Engineer: A lysine sits beside a patch of phenylalanines on our target, a colicin D immunity protein domain-containing protein.

The target sequence is: MKKYIILLEDFLSKKIDTNKFEQIFLQIFKDEEIFYSEIEFQVLDKLFGDVDAYCNDPNLIEDPEFEITEEELRLSAKKTLDQLVELENI

The starting 93-residue minibinder is: MSVMEKIKAYKKEADRLIARIQRPDLSPEEIKEALEDGLDYAAELMEAAEDAPYEPSFTEREQGELKNALIKESRLLGHAVRQKKLQVRFEAQ

Computed backbone of the complex, before any changes:
Amino acid sequence: MKKYIILLEDFLSKKIDTNKFEQIFLQIFKDEEIFYSEIEFQVLDKLFGDVDAYCNDPNLIEDPEFEITEEELRLSAKKTLDQLVELENI
Amino acid sequence: MSVMEKIKAYKKEADRLIARIQRPDLSPEEIKEALEDGLDYAAELMEAAEDAPYEPSFTEREQGELKNALIKESRLLGHAVRQKKLQVRFEAQ
């Protein structure tokens, strides 16, 4: 969990931009061999869905109802960080 | 076979399909075939994930770990399919 928390903090503090955040998150998620907790997996899988739905080129947006903006992705990232921090305290 | 060995086998095949989808030198017919194979395997992964809680040789914890890993691999393969479709759509514009 700590690697995701650090990444989310860097994104939300704007140390990394949205494209870099997406790139690093997808690589960490891909390299994860096993999730030990259903709750932890559900939290990260939800973030994955939002990362997958993010499109920064309006000419490529096919369905704006299901695709999200950077602002929406940042709200999702903030929620995810809060959830992961709470899970770390258990 | 341990649950970790089983997870790694699924991941290996998913990664092979992702790499195939991401090749830059595919013809339109090769792209169609790669995307179809990717979607087919993503569906197989989800089906296996639905079956994981009923695997009698694994503990309840191991069944959950297998299920989550299979869902994850299906999601990553689906993402690769979606990204390739977007790339093709952009290049056709």

How do they meet?

Analyst: All structures and binding outcomes here are computed predictions, not laboratory measurements. The binder's third helix lies across target F29, F41 and F48, while its first helix reaches target I34 and that lysine, K30. Each variant is compared with the baseline, the best design so far.

Engineer: Is the binder improved by R to E at position 75 with L to F at position 86?

Analyst: It appears not; predicted binding worsens greatly. Binder R75 had a salt bridge with target D45, which glutamate might repel, while L86 only grazed target L60. No reliable pose emerges, and neither change can be blamed alone.

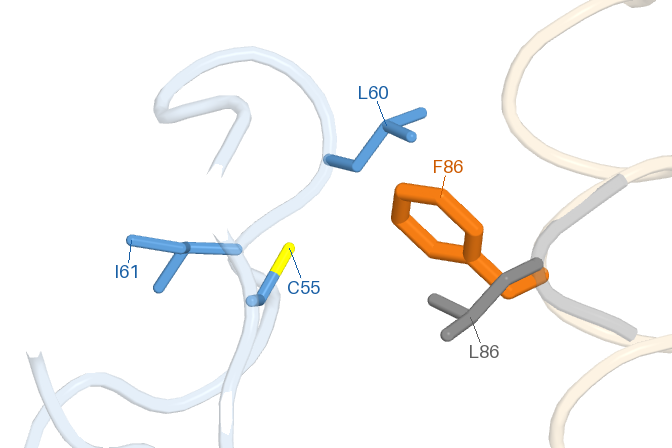
L to F at position 86, overlaid on the earlier pose, with the old side chain gray, the new orange, and target C55, L60 and I61 blue. Each close-up shows one of several predicted models, with close polar atoms joined by dashes; a bond that most other predictions lack is treated as absent in the text.

Engineer: How would you rate K to M at position 72?

Analyst: Neutral, by prediction. Lysine hydrogen-bonds to the target backbone at F29, K30 and E32. Methionine loses those bonds but still rests against target F29 and F35, which may compensate.

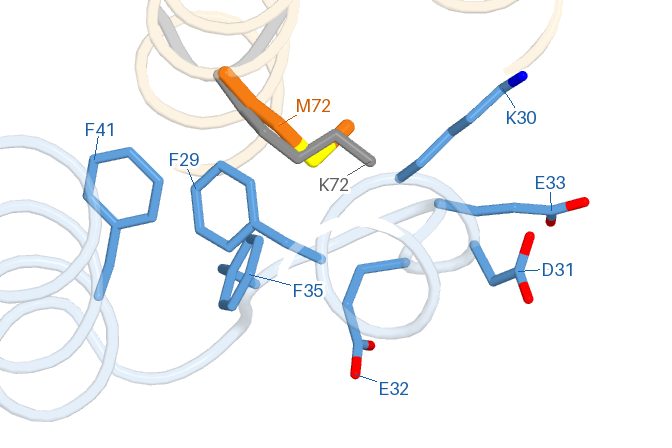
K to M at position 72, near target F29, E32 and F35.

Engineer: Does E to L at position 65 with K to W at position 72 reduce the hold?

Analyst: Yes, the predicted hold is reduced. Position 65 moves from target I34 to F35, tryptophan loses lysine's backbone bonds, and the binder shifts, perhaps to accommodate the bulky ring.

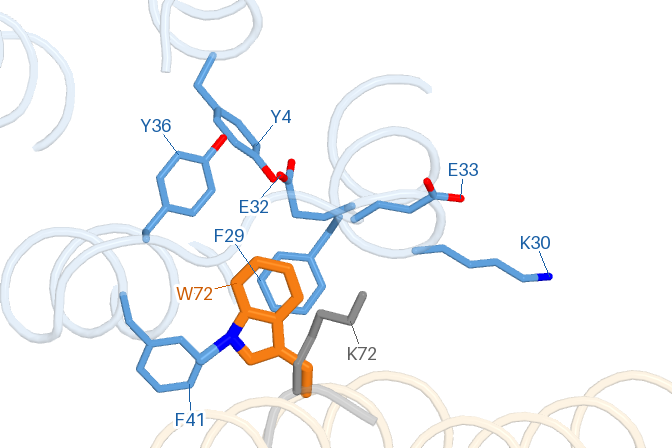
K to W at position 72, near target F29, Y36 and F41.

Engineer: Does binding get worse or better with L to F at position 76?

Analyst: Better, the prediction says. Phenylalanine keeps leucine's contacts with target F29, K30 and F48 and also reaches L26, probably filling this hydrophobic patch more fully. This becomes the baseline.

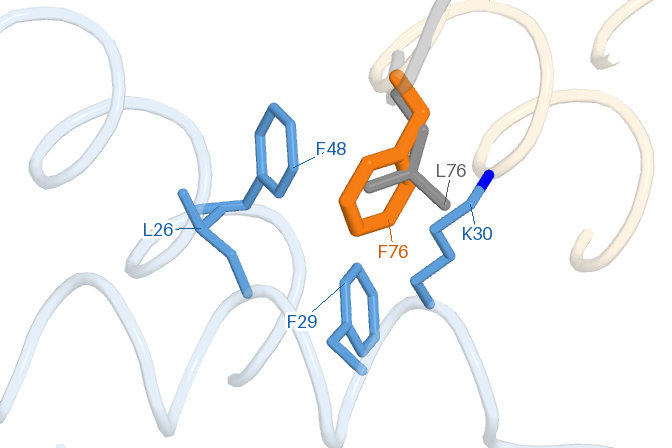
L to F at position 76, near target L26, F29, K30 and F48.

Engineer: Would K to R at position 11, N to Y at position 68 and R to E at position 82 be a step backward?

Analyst: No, a predicted step forward, and all three carry over. Asparagine touched only target F41, whereas the broader tyrosine also covers F35 and E38. Binder R11 and E82 merely brush the target, the latter giving up packing against target D52. Elsewhere, binder E73 gains a salt bridge with target K30.

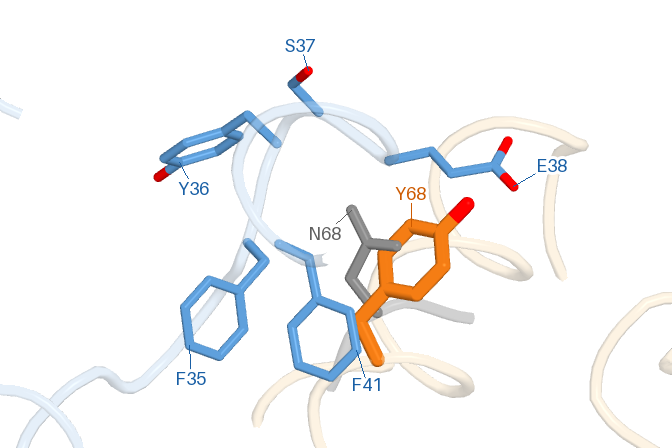
N to Y at position 68, near target F35, E38 and F41.

Engineer: Does E to Y at position 65 compromise binding?

Analyst: No, it is predicted to match the baseline. The ring adds target F35 to existing contacts with I34 and Y36, without evident benefit.

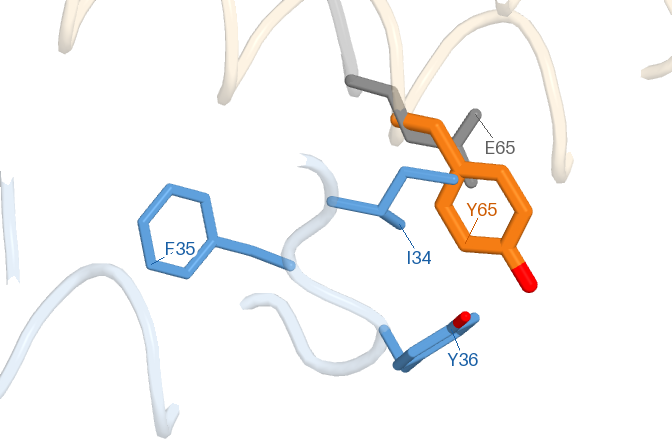
E to Y at position 65, near target I34, F35 and Y36.

Engineer: Is the binder improved by E to Q at position 65?

Analyst: It appears not; predicted binding hardly changes. Glutamine drops the charge and the contact with target Y36 while staying against I34, suggesting a tolerant position.

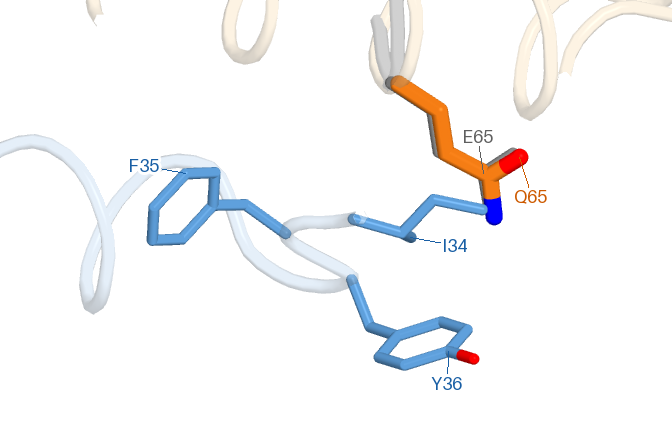
E to Q at position 65, near target I34, F35 and Y36.

Engineer: How would you rate R to K at position 11?

Analyst: Very harmful, by prediction. Arginine skims target residues K30 through E33. Lysine puts its positive charge near target K30, and binder E73 loses its salt bridge there. In this baseline, lysine may disturb the neighboring charge pairing.

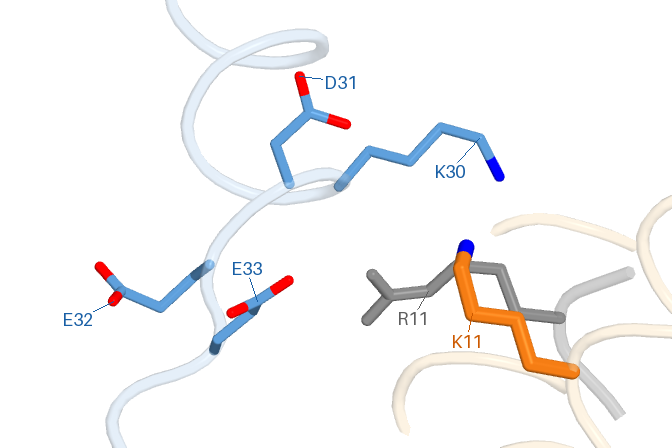
R to K at position 11, near target K30 through E33.

Engineer: Does D to R at position 15 reduce the hold?

Analyst: Yes, the modelled hold falls sharply. This first-helix aspartate paired with target K30. Arginine instead bonds to that residue's backbone and pairs with target D31, while binder M4 and E65 lose target I34. The new bonds apparently cannot repay the losses.

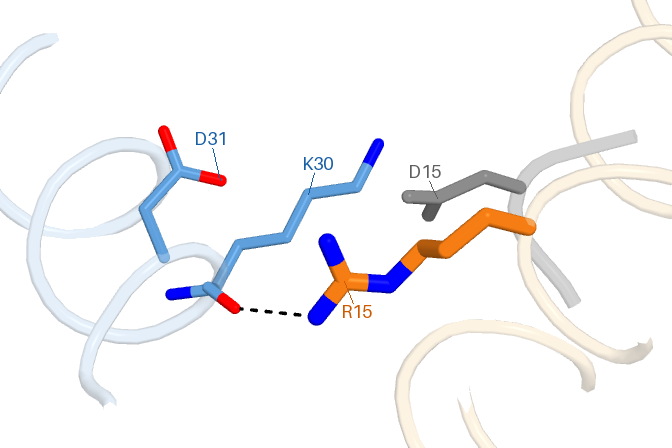
D to R at position 15, near target K30 and D31.

Engineer: Is binding worse or better with E to Q at position 65 and E to R at position 82?

Analyst: Better, as computed, and both enter the baseline. Q65 still touches target I34 and was neutral alone, which points to the restored R82. It only grazes target D52, but a positive charge plausibly suits that acidic neighborhood.

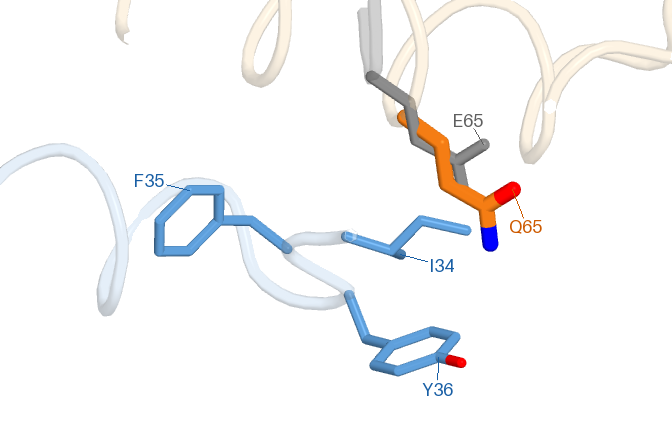
E to Q at position 65, near target I34, F35 and Y36.

Engineer: Would E to Q at position 73 with F to R at position 76 be a step backward?

Analyst: Yes, predicted binding worsens greatly. Arginine abandons the ring's packing against target L26, F29 and F48 and brings positive charge beside K30. That lysine also loses its salt bridges to binder positions 73 and 15, so packing and charge probably both suffer.

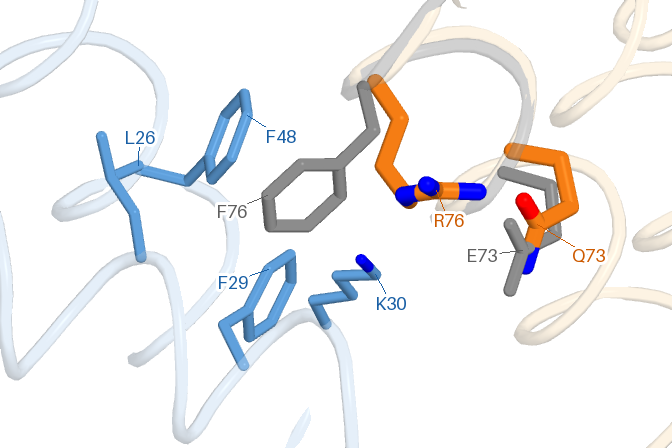
F to R at position 76 and E to Q at position 73, near target L26, F29, K30 and F48.

Engineer: Does R to N at position 75 with H to R at position 79 compromise binding?

Analyst: No, the prediction is level with the baseline. Asparagine replaces the salt bridge to target D45 with a hydrogen bond. Where histidine hydrogen-bonded to target D52, arginine forms salt bridges with D52 and E22. Both positions still touch target F48, and the trades may cancel.

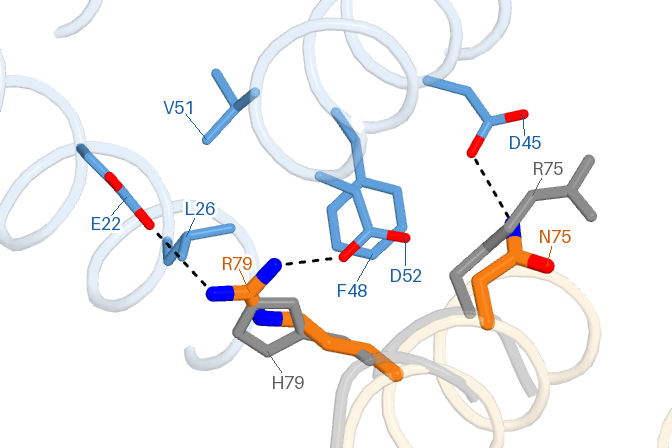
H to R at position 79 and R to N at position 75, near target E22, D45, F48 and D52.

Engineer: Is the binder improved by R to K at position 11, K to T at position 72 and R to K at position 82?

Analyst: It appears not; predicted binding worsens. Binder K11 keeps the bond that R11 now makes to target K30's backbone, and K82 gains one to target D52's. The short threonine loses lysine's backbone bonds and target F35, a plausible cause, though not an isolated one.

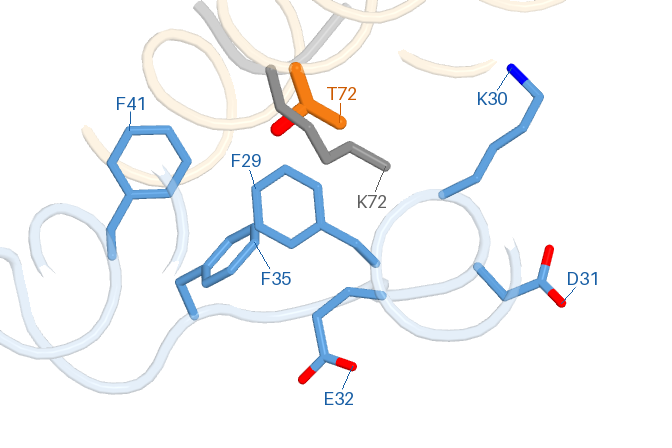
K to T at position 72, near target F29, K30, E32 and F35.

Engineer: How would you rate Y to L at position 68 with Q to S at position 93?

Analyst: Expected to be neutral. Leucine covers target F35, E38 and F41 as tyrosine does, so a ring seems unnecessary. Position 93, at the binder's tail, loses only a glancing touch on target N59 and L60.

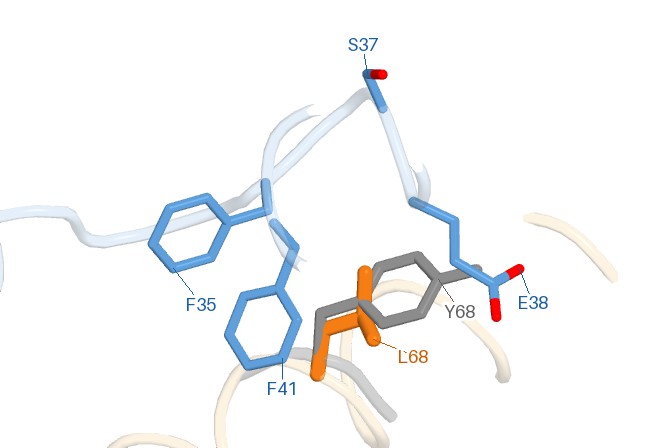
Y to L at position 68, near target F35, E38 and F41.

Engineer: Does R to E at position 11 with R to K at position 82 reduce the hold?

Analyst: No, the predicted hold is about the same. Glutamate loses the bond to target K30's backbone but removes a like charge beside it, while binder K82 bonds to target D52's backbone. Arginine at position 11 thus seems dispensable in this combination.

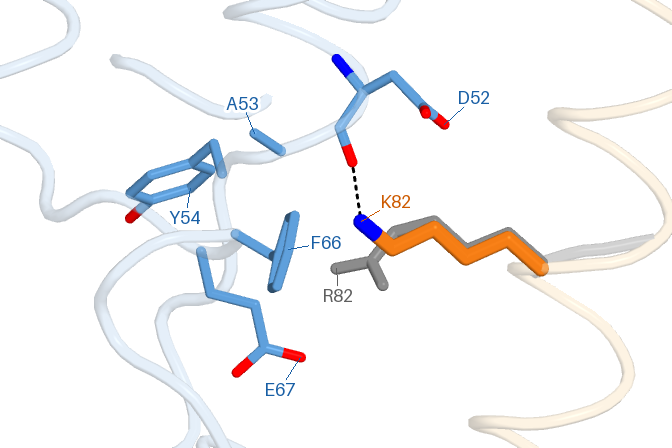
R to K at position 82, near target D52 and E67.

Engineer: Does binding get worse or better with R to M at position 61?

Analyst: Neither, by prediction. Arginine scarcely reaches target Y36 and methionine makes no lasting contact, so little seems at stake.

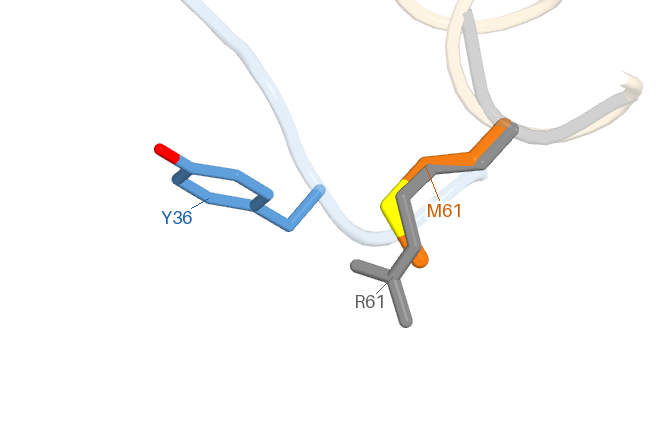
R to M at position 61, near target Y36.

Engineer: Would I to W at position 71 with K to Q at position 72 be a step backward?

Analyst: Yes, a large one in predicted binding. Tryptophan extends beyond target F41 to F29, L44 and D45, but glutamine loses target F35 and the bond to K30's backbone. The binder shifts, and its M4 and R11 lose contacts. Added bulk may be displacing it.

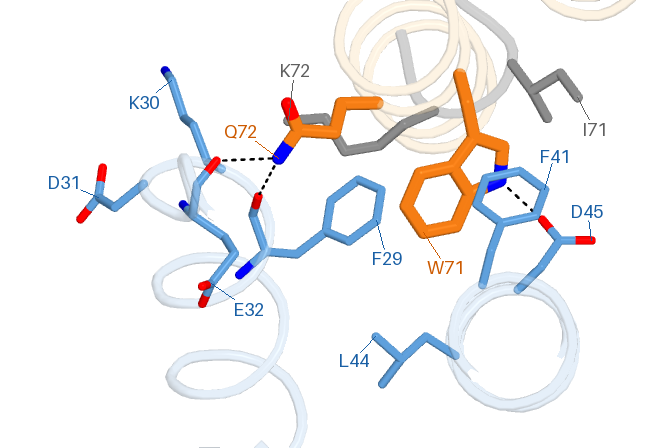
K to Q at position 72 and I to W at position 71, near target F29, F41, L44 and D45.

Engineer: Does R to M at position 11 with I to F at position 71 compromise binding?

Analyst: Yes, predicted binding suffers. Methionine cannot make arginine's bond to target K30's backbone, and phenylalanine touches target F41 as isoleucine did. The E11 variant lost that bond without harm, so the contacts don't fully explain this.

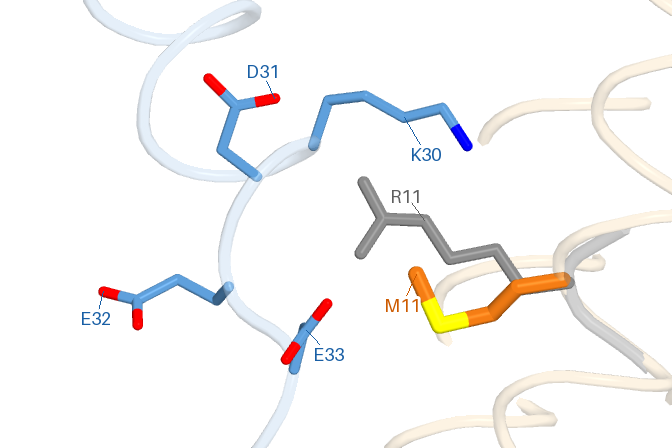
R to M at position 11, near target K30 through E33.

Engineer: Is the binder improved by K to H at position 72, E to M at position 73 and H to F at position 79?

Analyst: It appears not; predicted binding is far worse. Of lysine's backbone bonds, histidine keeps only that to target F29. Methionine loses the salt bridge to target K30, and phenylalanine reaches target L26 but cannot hydrogen-bond to D52. These polar losses probably add up.

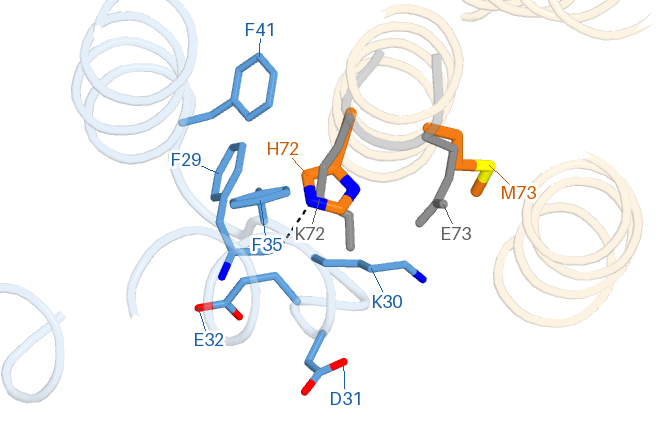
K to H at position 72 and E to M at position 73, near target F29, K30 and F35.

Engineer: Which design is best overall?

Analyst: The one carrying R11, Q65, Y68 and F76, with position 82 back at arginine. It is predicted to bind far better than the start, with a confidently modelled interface.

Its sequence is: MSVMEKIKAYRKEADRLIARIQRPDLSPEEIKEALEDGLDYAAELMEAAEDAPYEPSFTEREQGQLKYALIKESRFLGHAVRQKKLQVRFEAQ

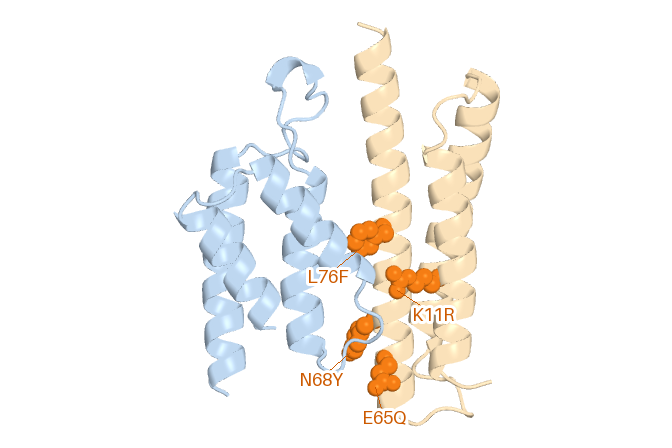
The final complex, with the target pale blue, the binder pale orange and side chains differing from the start as orange spheres.

Engineer: What does this target want from a binder?

Analyst: The predictions favor a helix that covers the target's phenylalanines with hydrophobic side chains: phenylalanine at binder position 76, tyrosine or leucine at 68, and isoleucine at 71. At 72 they favor a long, flexible lysine or methionine. Around that core, they favor acids at 15 and 73 for target K30, hydrogen-bond donors at 75 and 79 for target D45 and D52, and a positive charge at 82. Arginine suits position 11, though its value depends on context, while 61 and 65 tolerate the changes tried. Binder M4, R89 and F90 also make contact but are never varied.

The predictions argue against arginine at 15 and, less certainly because those changes came in combinations, against arginine at 76, an acid at 75, losing the acid at 73, and rings at 71 or 72.